Nanobody design against the bacterial UPF0102 protein DBX62_10245

Target, DBX62_10245: MNNIERGKRGEYAALEYLLKQGYVYRDRNFRAAKCEIDLIVMDGDTLVFVEVKARHGSEYGTGREAVTAAKQRNIIKAAQIYAVNTGLIDNFIRFDVIEVDLDTLQVEHIIDAFRLN

Starting nanobody, numbered sequentially along the chain: EVQLLESGGGEVQPGGSLRLSCAASGFTFSSYFMSWYRQAPGKQREWVSVISRFGRTKYAESVKGRFTISRDNAKNTLYLQMSSLRAEDTAVYYCAKGTRFMSVGGADYWGQGTLVTVKP

Structure prediction before any mutation:
Amino acid sequence: MNNIERGKRGEYAALEYLLKQGYVYRDRNFRAAKCEIDLIVMDGDTLVFVEVKARHGSEYGTGREAVTAAKQRNIIKAAQIYAVNTGLIDNFIRFDVIEVDLDTLQVEHIIDAFRLN
Amino acid sequence: EVQLLESGGGEVQPGGSLRLSCAASGFTFSSYFMSWYRQAPGKQREWVSVISRFGRTKYAESVKGRFTISRDNAKNTLYLQMSSLRAEDTAVYYCAKGTRFMSVGGADYWGQGTLVTVKP
Repeated sequence: MNNIERGKRGEYAALEYLLKQGYVYRDRNFRAAKCEIDLIVMDGDTLVFVEVKARHGSEYGTGREAVTAAKQRNIIKAAQIYAVNTGLIDNFIRFDVIEVDLDTLQVEHIIDAFRLN
Repeated sequence: EVQLLESGGGEVQPGGSLRLSCAASGFTFSSYFMSWYRQAPGKQREWVSVISRFGRTKYAESVKGRFTISRDNAKNTLYLQMSSLRAEDTAVYYCAKGTRFMSVGGADYWGQGTLVTVKP
């Protein structure tokens, strides 16, 4: 399975997980600020931007650095652009990470994984 | 020039109440998310609460149900109503000017702070 196919399987598994948890789908693969936000969902009236990491079990990290500081800044910029474009400028936002094991399809959801501080 | 002036701090018994105020000037107050932070002696500054431009609110878990943030855009004033105060609420409380569009964390400007002491 190539990296594109791994990414798409991971994103599908993450979205299925989020829908089962009661999140509401908004968008996916949103591109802005030279980055791509994998999934955008609602948790109540909170807008949640999700980074999906998909790996086979032998590649699965041990809870390490999921998103670099540079990528975090770009995701935050892209989230602001999304909010302006969609008129969701008064909502609270959250940035989550979902790790998917492609061999077992187990999901780890790291809620509120980073903030602009 | 942005100015944020906190007031209303003081000493209080456990279980007591205080209302903090923050007078804001030098910017269009109604266009920004506004926040309260606090810093206890020897600790890092921590977020307490945020209010959106149109009145949506969010609270740190440690204060949820006891503190109420509010704003009066006509008076350019941010408030924090604190009730059921505990010793661990002792801190310098800071008013903070947030961002224009979303609460993404961080603050552009800070006030000088007002001290809240909850007696043991």

All structures and binding changes here are computational predictions, not experimental observations.

Step 1. With S52K in CDR2 and S103G in CDR3, the binder is predicted to engage the target worse than the starting design does. Binder S52 originally hydrogen-bonds to target D90, while S103 only grazes target I93. The variant has no reliable pose, so its contacts cannot show which mutation is responsible. The starting design remains the running best.

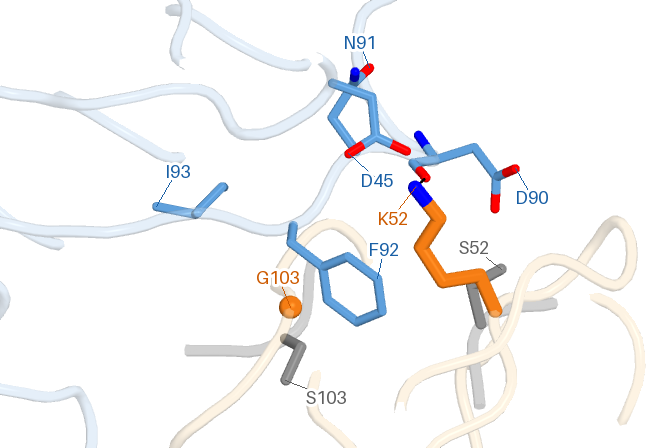
S52K and S103G beside target D45, D90, N91, F92 and I93, with old side chains gray, new ones orange and target residues blue. Throughout, dashed lines are the polar contacts of just the one model drawn; the text goes by what most predictions agree on, which may be fewer bonds.

Step 2. Predicted binding by the K58F variant trails that of the running best. The CDR2 lysine lies against target F92, and with phenylalanine the binder cannot be placed with confidence. Although aromatic rings often pair well, this position may need a flexible or charged side chain. K58 stays.

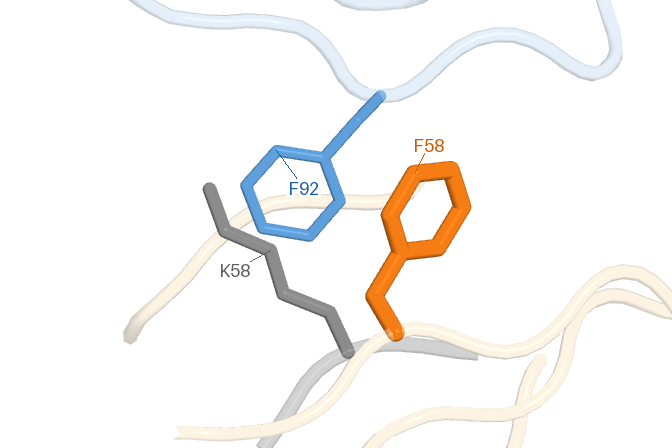
K58F beside target F92.

Step 3. With F101W and M102G in CDR3, the binder is predicted to hold the target more firmly. F101 contacts target V84 and I89, whereas W101 lies against A79, Q80, A83, I93 and L116, taking over the surface that M102 covered. G102 forms a main-chain hydrogen bond with target strand residue I93, and binder R56 gains contact with target N91. Removing the methionine plausibly makes room for the larger ring. Both mutations are kept.

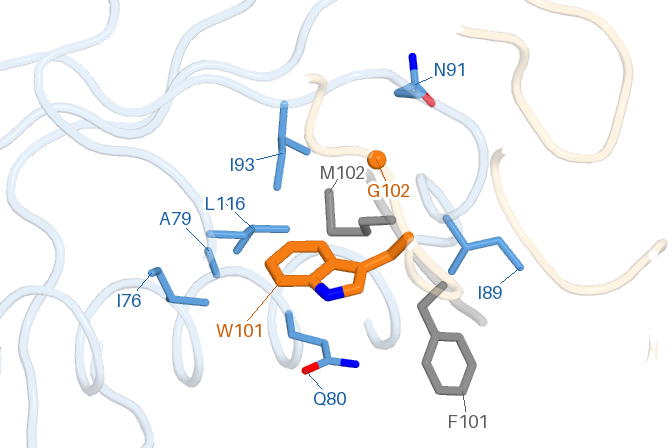
F101W and M102G among target I76, A79, Q80, I89, N91, I93 and L116.

Step 4. In modelled binding, the S103G variant is improved. Serine rests on target I93 and L116, while glycine only brushes F92 and L116. Nearby, binder V104 meets target R115 and G106 recovers a backbone hydrogen bond with target L116, though K58 loses its bond to target T46. Glycine may let CDR3 settle more comfortably. It is kept, and its benefit here casts suspicion on S52K in step 1.

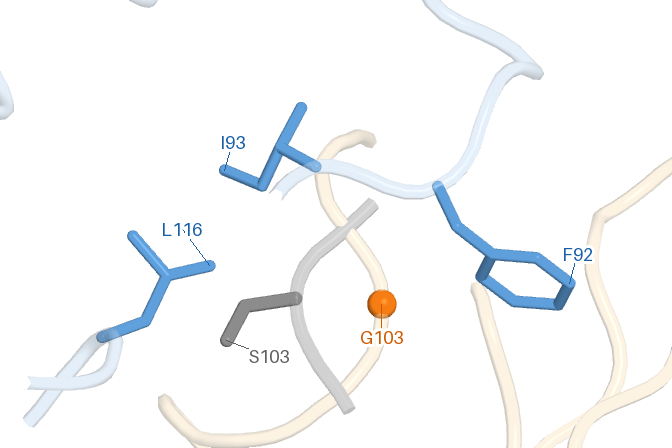
S103G beside target F92, I93 and L116.

Step 5. With S52G and G106F in place, predicted engagement of the target is far worse than for the running best. S52G removes the hydroxyl suited to bonding with target D90, and G106F adds bulk where the binder backbone meets target L116. Either could be costly, but no dependable pose emerges to tell them apart. Both are dropped.

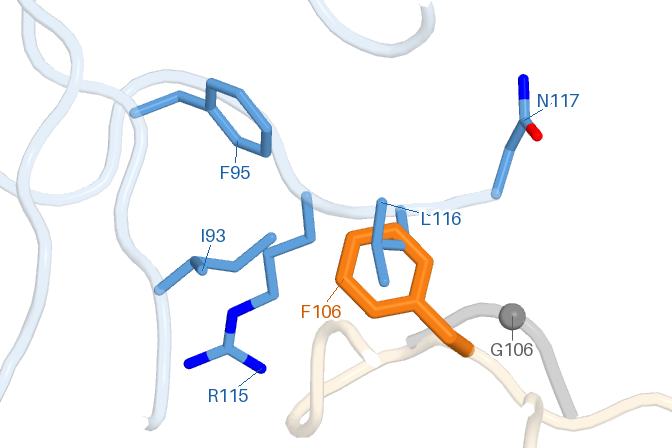
G106F, with the variant laid onto the earlier design's pose, near target I93, F95, R115, L116 and N117.

Step 6. Computed binding by the G102F and V104L variant falls behind that of the running best. F102 keeps the backbone bond to target I93 and touches F92, while L104 leaves target R115 for I76, Q80, I93 and F95. Binder W101 loses target A79 and L116 and picks up V84, suggesting that the added bulk displaces the tryptophan. Neither mutation is kept.

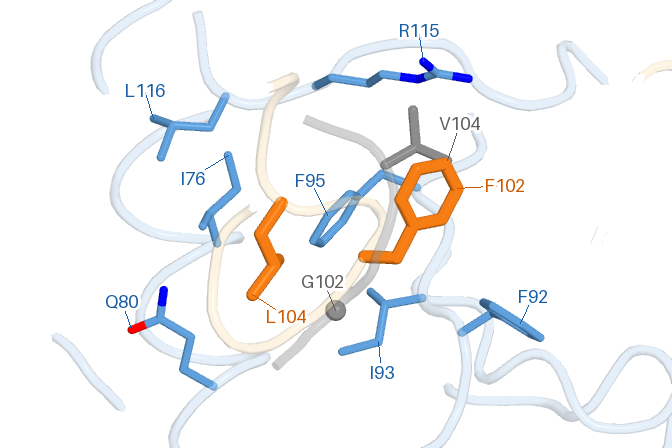
G102F and V104L among target I76, Q80, F92, I93, F95, R115 and L116.

Step 7. With F54R and G102F, the binder is expected to hold the target less firmly. R54 in CDR2 preserves the contacts with target D90. F102 again reaches target F92, and W101 again loses target A79 and L116. This repetition points toward crowding at binder position 102, although neither step isolates it. Both mutations are discarded.

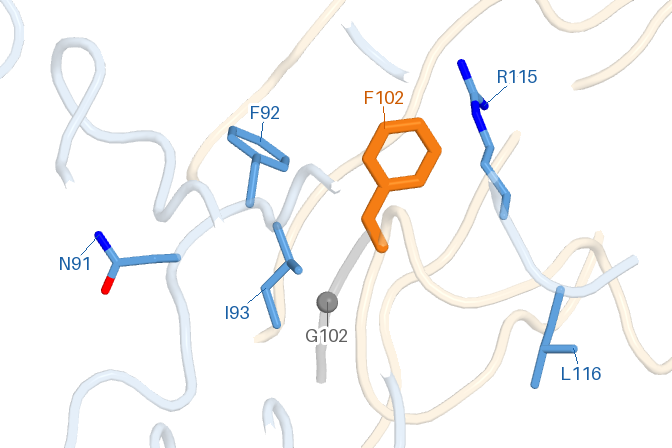
G102F near target N91, F92, I93, R115 and L116.

Step 8. Binding-wise, the F54L and G105R variant is predicted to be improved. L54 retains phenylalanine's contact and backbone hydrogen bond with target D90. Where G105 skims target L116, R105 lies along target R115 despite their like charges. Binder K58 regains its bond to target T46, V104 shifts to target F92, and G106 loses its bond to target L116. These mixed changes do not clearly explain the gain. Both mutations carry forward.

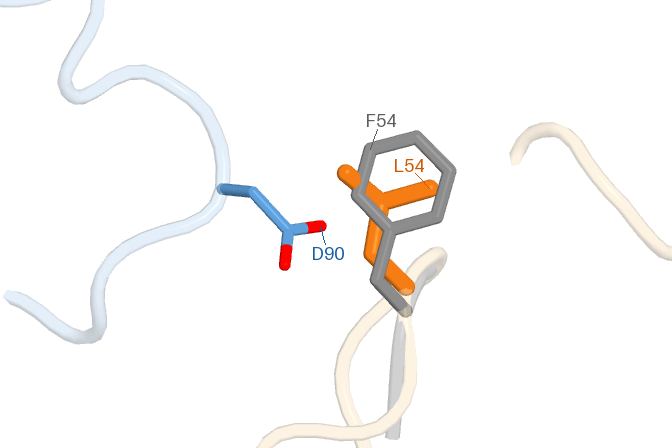
F54L beside target D90.

Step 9. With R53S in place, the modelled target is engaged less well than by the running best. Serine preserves this CDR2 position's backbone hydrogen bond to target D90 but loses the salt bridge. A positive charge near that aspartate therefore seems useful, and R53 stays.

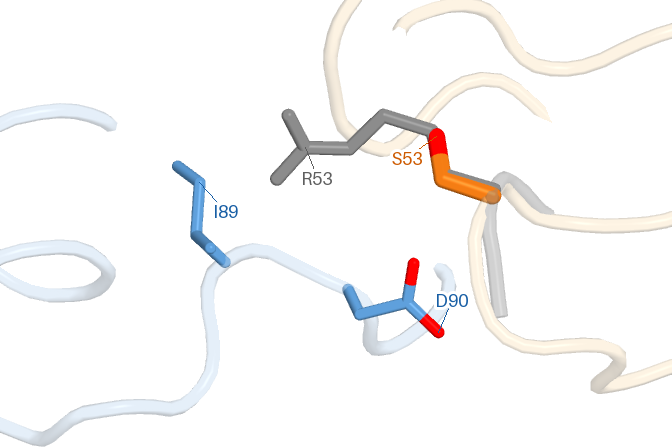
R53S beside target I89 and D90.

Step 10. Predicted binding by the I51L and T99F variant surpasses that of the running best. Binder position 51 goes from grazing target F92 to making no persistent contact. In CDR3, T99 scarcely reaches target L116, whereas F99 covers L116 and N117 at the target's C-terminus. Binder R56 adds a hydrogen bond to target N91, and K58 trades target T46 for a salt bridge with D45. The ring's broader coverage may contribute, but the gain belongs to the pair, and both are kept.

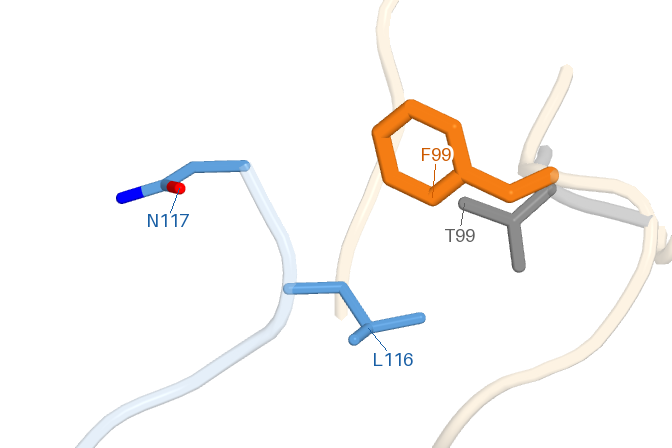
T99F beside target L116 and N117.

Step 11. With F99I, the binder holds the target less firmly in the prediction. Isoleucine still touches target L116 but misses N117. Binder K58 also loses its salt bridge to target D45, while R53 forms one with target D90. Hydrophobicity alone appears insufficient without the ring's reach, and F99 stays.

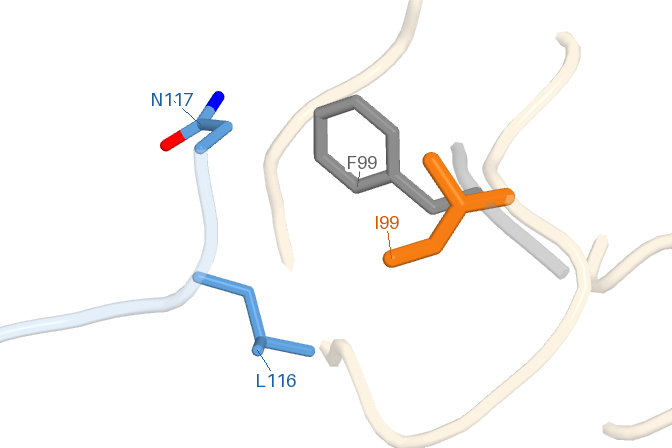
F99I beside target L116 and N117.

Step 12. In computed binding, the W101F variant is severely impaired. Tryptophan spans target helix residues I76, A79 and Q80 as well as I89, I93 and L116. Phenylalanine sits instead against target V84 and I89, with a backbone hydrogen bond to Q80. The main-chain bond from binder G102 switches from target I93 to I89, and R56 loses target N91. The larger ring seems to anchor the loop's position, and W101 stays.

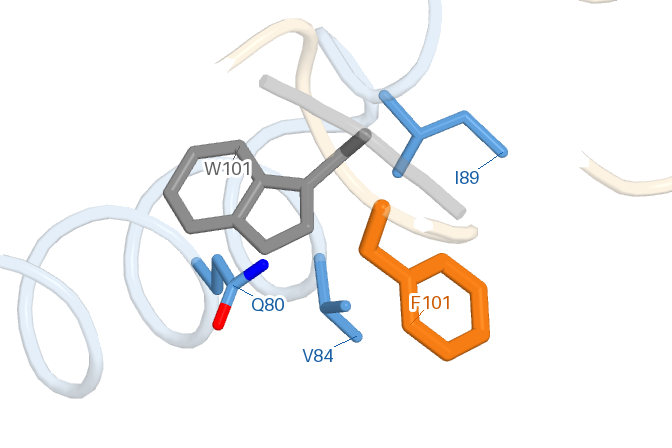
W101F, with the old binder laid onto the new pose, near target Q80, V84 and I89.

Step 13. With G106D in place, the target is predicted to be engaged better than by the running best. G106 has no lasting contact at this stage, whereas aspartate rests against target L116 and hydrogen-bonds to its backbone. Neighbouring binder R105 gains a salt bridge with target D112. These polar links probably secure CDR3 against the target's tail. D106 is kept.

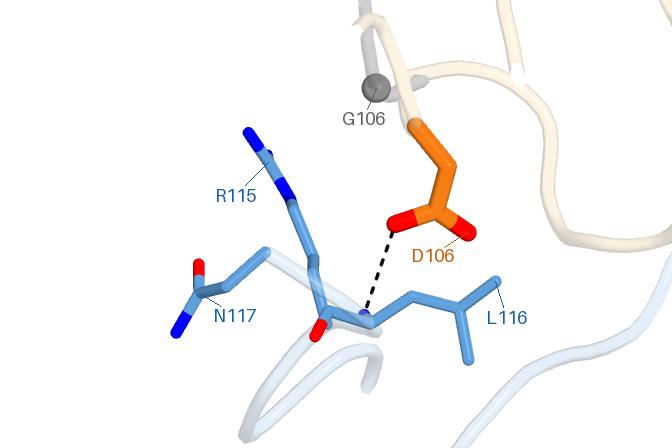
G106D beside target R115, L116 and N117.

Step 14. Modelled binding by the R53Y and K58Y variant falls far behind that of the running best. Beforehand, the R53 backbone bonds to target D90, and K58 pairs with target D45 while leaning on F92. The variant yields no trustworthy pose. Losing positive charge beside these aspartates is a plausible cause, consistent with steps 2 and 9. Both mutations are dropped.

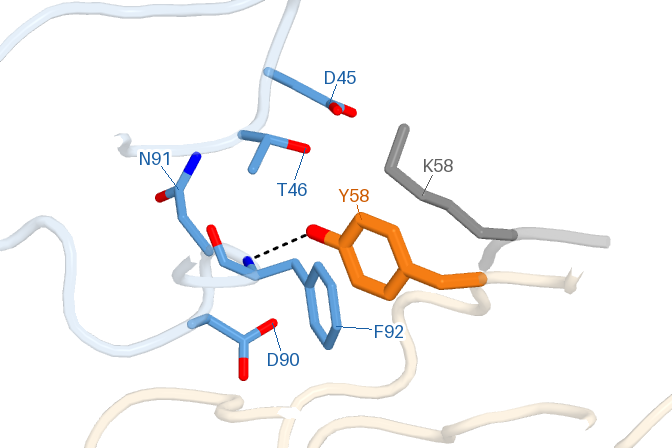
K58Y near target D45, T46, D90, N91 and F92.

Step 15. With G103L and R105D, the binder's predicted hold on the target is weaker. L103 replaces glycine's faint contacts with packing against target I93, F95, R115 and L116. D105 forms a salt bridge and backbone hydrogen bond with target R115 but gives up D112. Binder W101 loses target I76, so the new contacts may come at the expense of better ones. Neither mutation is kept.

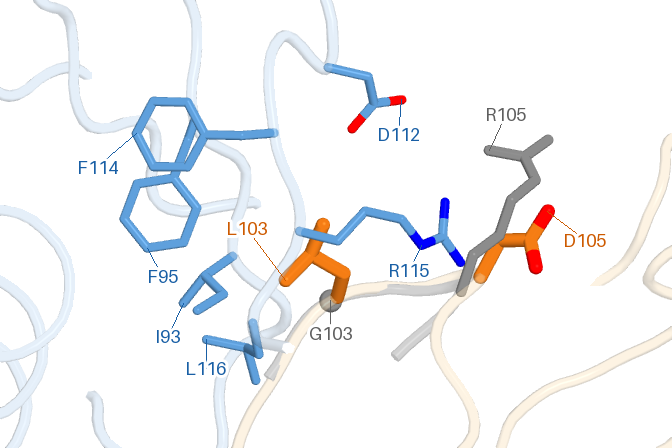
G103L and R105D among target I93, F95, D112, F114, R115 and L116.

Step 16. Binding-wise, the R53L and W101F variant is predicted to be impaired. L53 keeps the backbone bond to target D90 but carries no charge. F101 retains only target Q80 and I93 from tryptophan's broad footprint. Either loss could matter, in line with steps 9 and 12, and the running best stands.

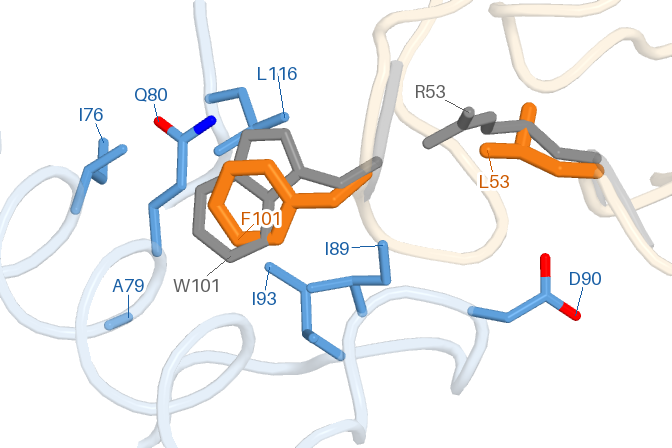
W101F and R53L among target I76, A79, Q80, I89, D90, I93 and L116.

Step 17. With G103P in place, computed engagement of the target is worse than for the running best. Glycine only brushes target F92 and I93, while proline presses against I93 and L116, and binder D106 gains contact with target R115. The added contacts do not explain the decline, though proline may restrict a backbone shape that glycine allows. G103 stays.

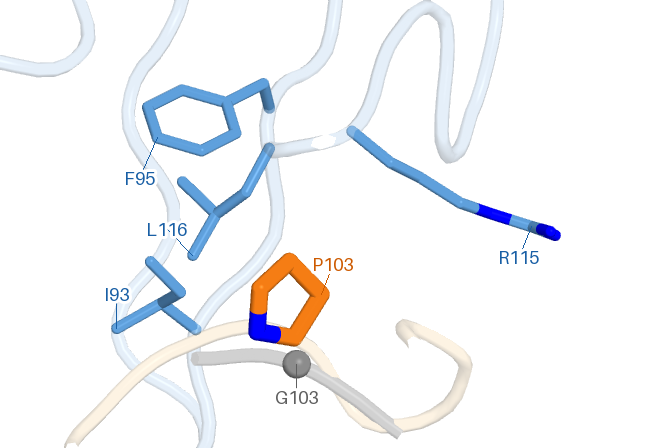
G103P near target I93, F95, R115 and L116.

The overall best is the design from step 13, which carries I51L, F54L, T99F, F101W, M102G, S103G, G105R and G106D. Its predicted binding is far better than the starting design's, and its interface is modelled with confidence.

Final nanobody: EVQLLESGGGEVQPGGSLRLSCAASGFTFSSYFMSWYRQAPGKQREWVSVLSRLGRTKYAESVKGRFTISRDNAKNTLYLQMSSLRAEDTAVYYCAKGFRWGGVRDADYWGQGTLVTVKP

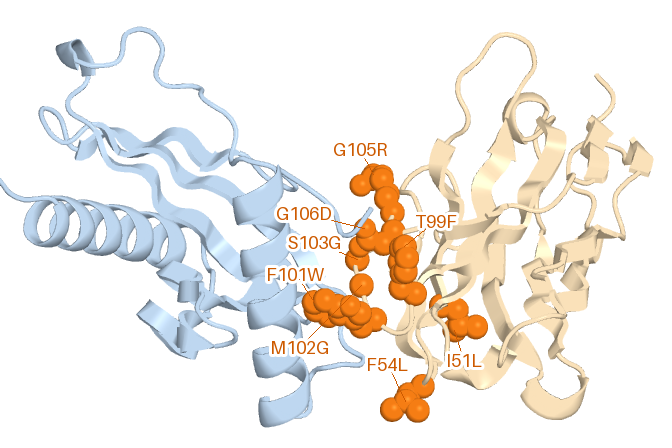
The final complex, with the target pale blue, the binder pale orange and side chains that differ from the start as orange spheres.

For this target, the predictions favor a polar, positively charged CDR2 facing target D45 and the D90–F92 loop. Binder S52 and the backbones of residues 53 and 54 hydrogen-bond to target D90, while R56 and K58 form salt bridges with target D90 and D45, respectively. Binder F33 and V50 help enclose target F92. Every variant that replaces S52, R53 or K58 fares worse, although S52 is never changed alone.

In CDR3, the predictions favor tryptophan at 101 to bridge the target's helix, I93 and L116, followed by glycines at 102 and 103. The target's tail is best met by binder F99 and D106, accompanied by R105 reaching toward target D112. The changes to avoid are a smaller side chain at binder position 99 or 101, bulk at 102, bulk or rigidity at 103, and loss of positive charge in CDR2, even where the replacement adds contacts of its own.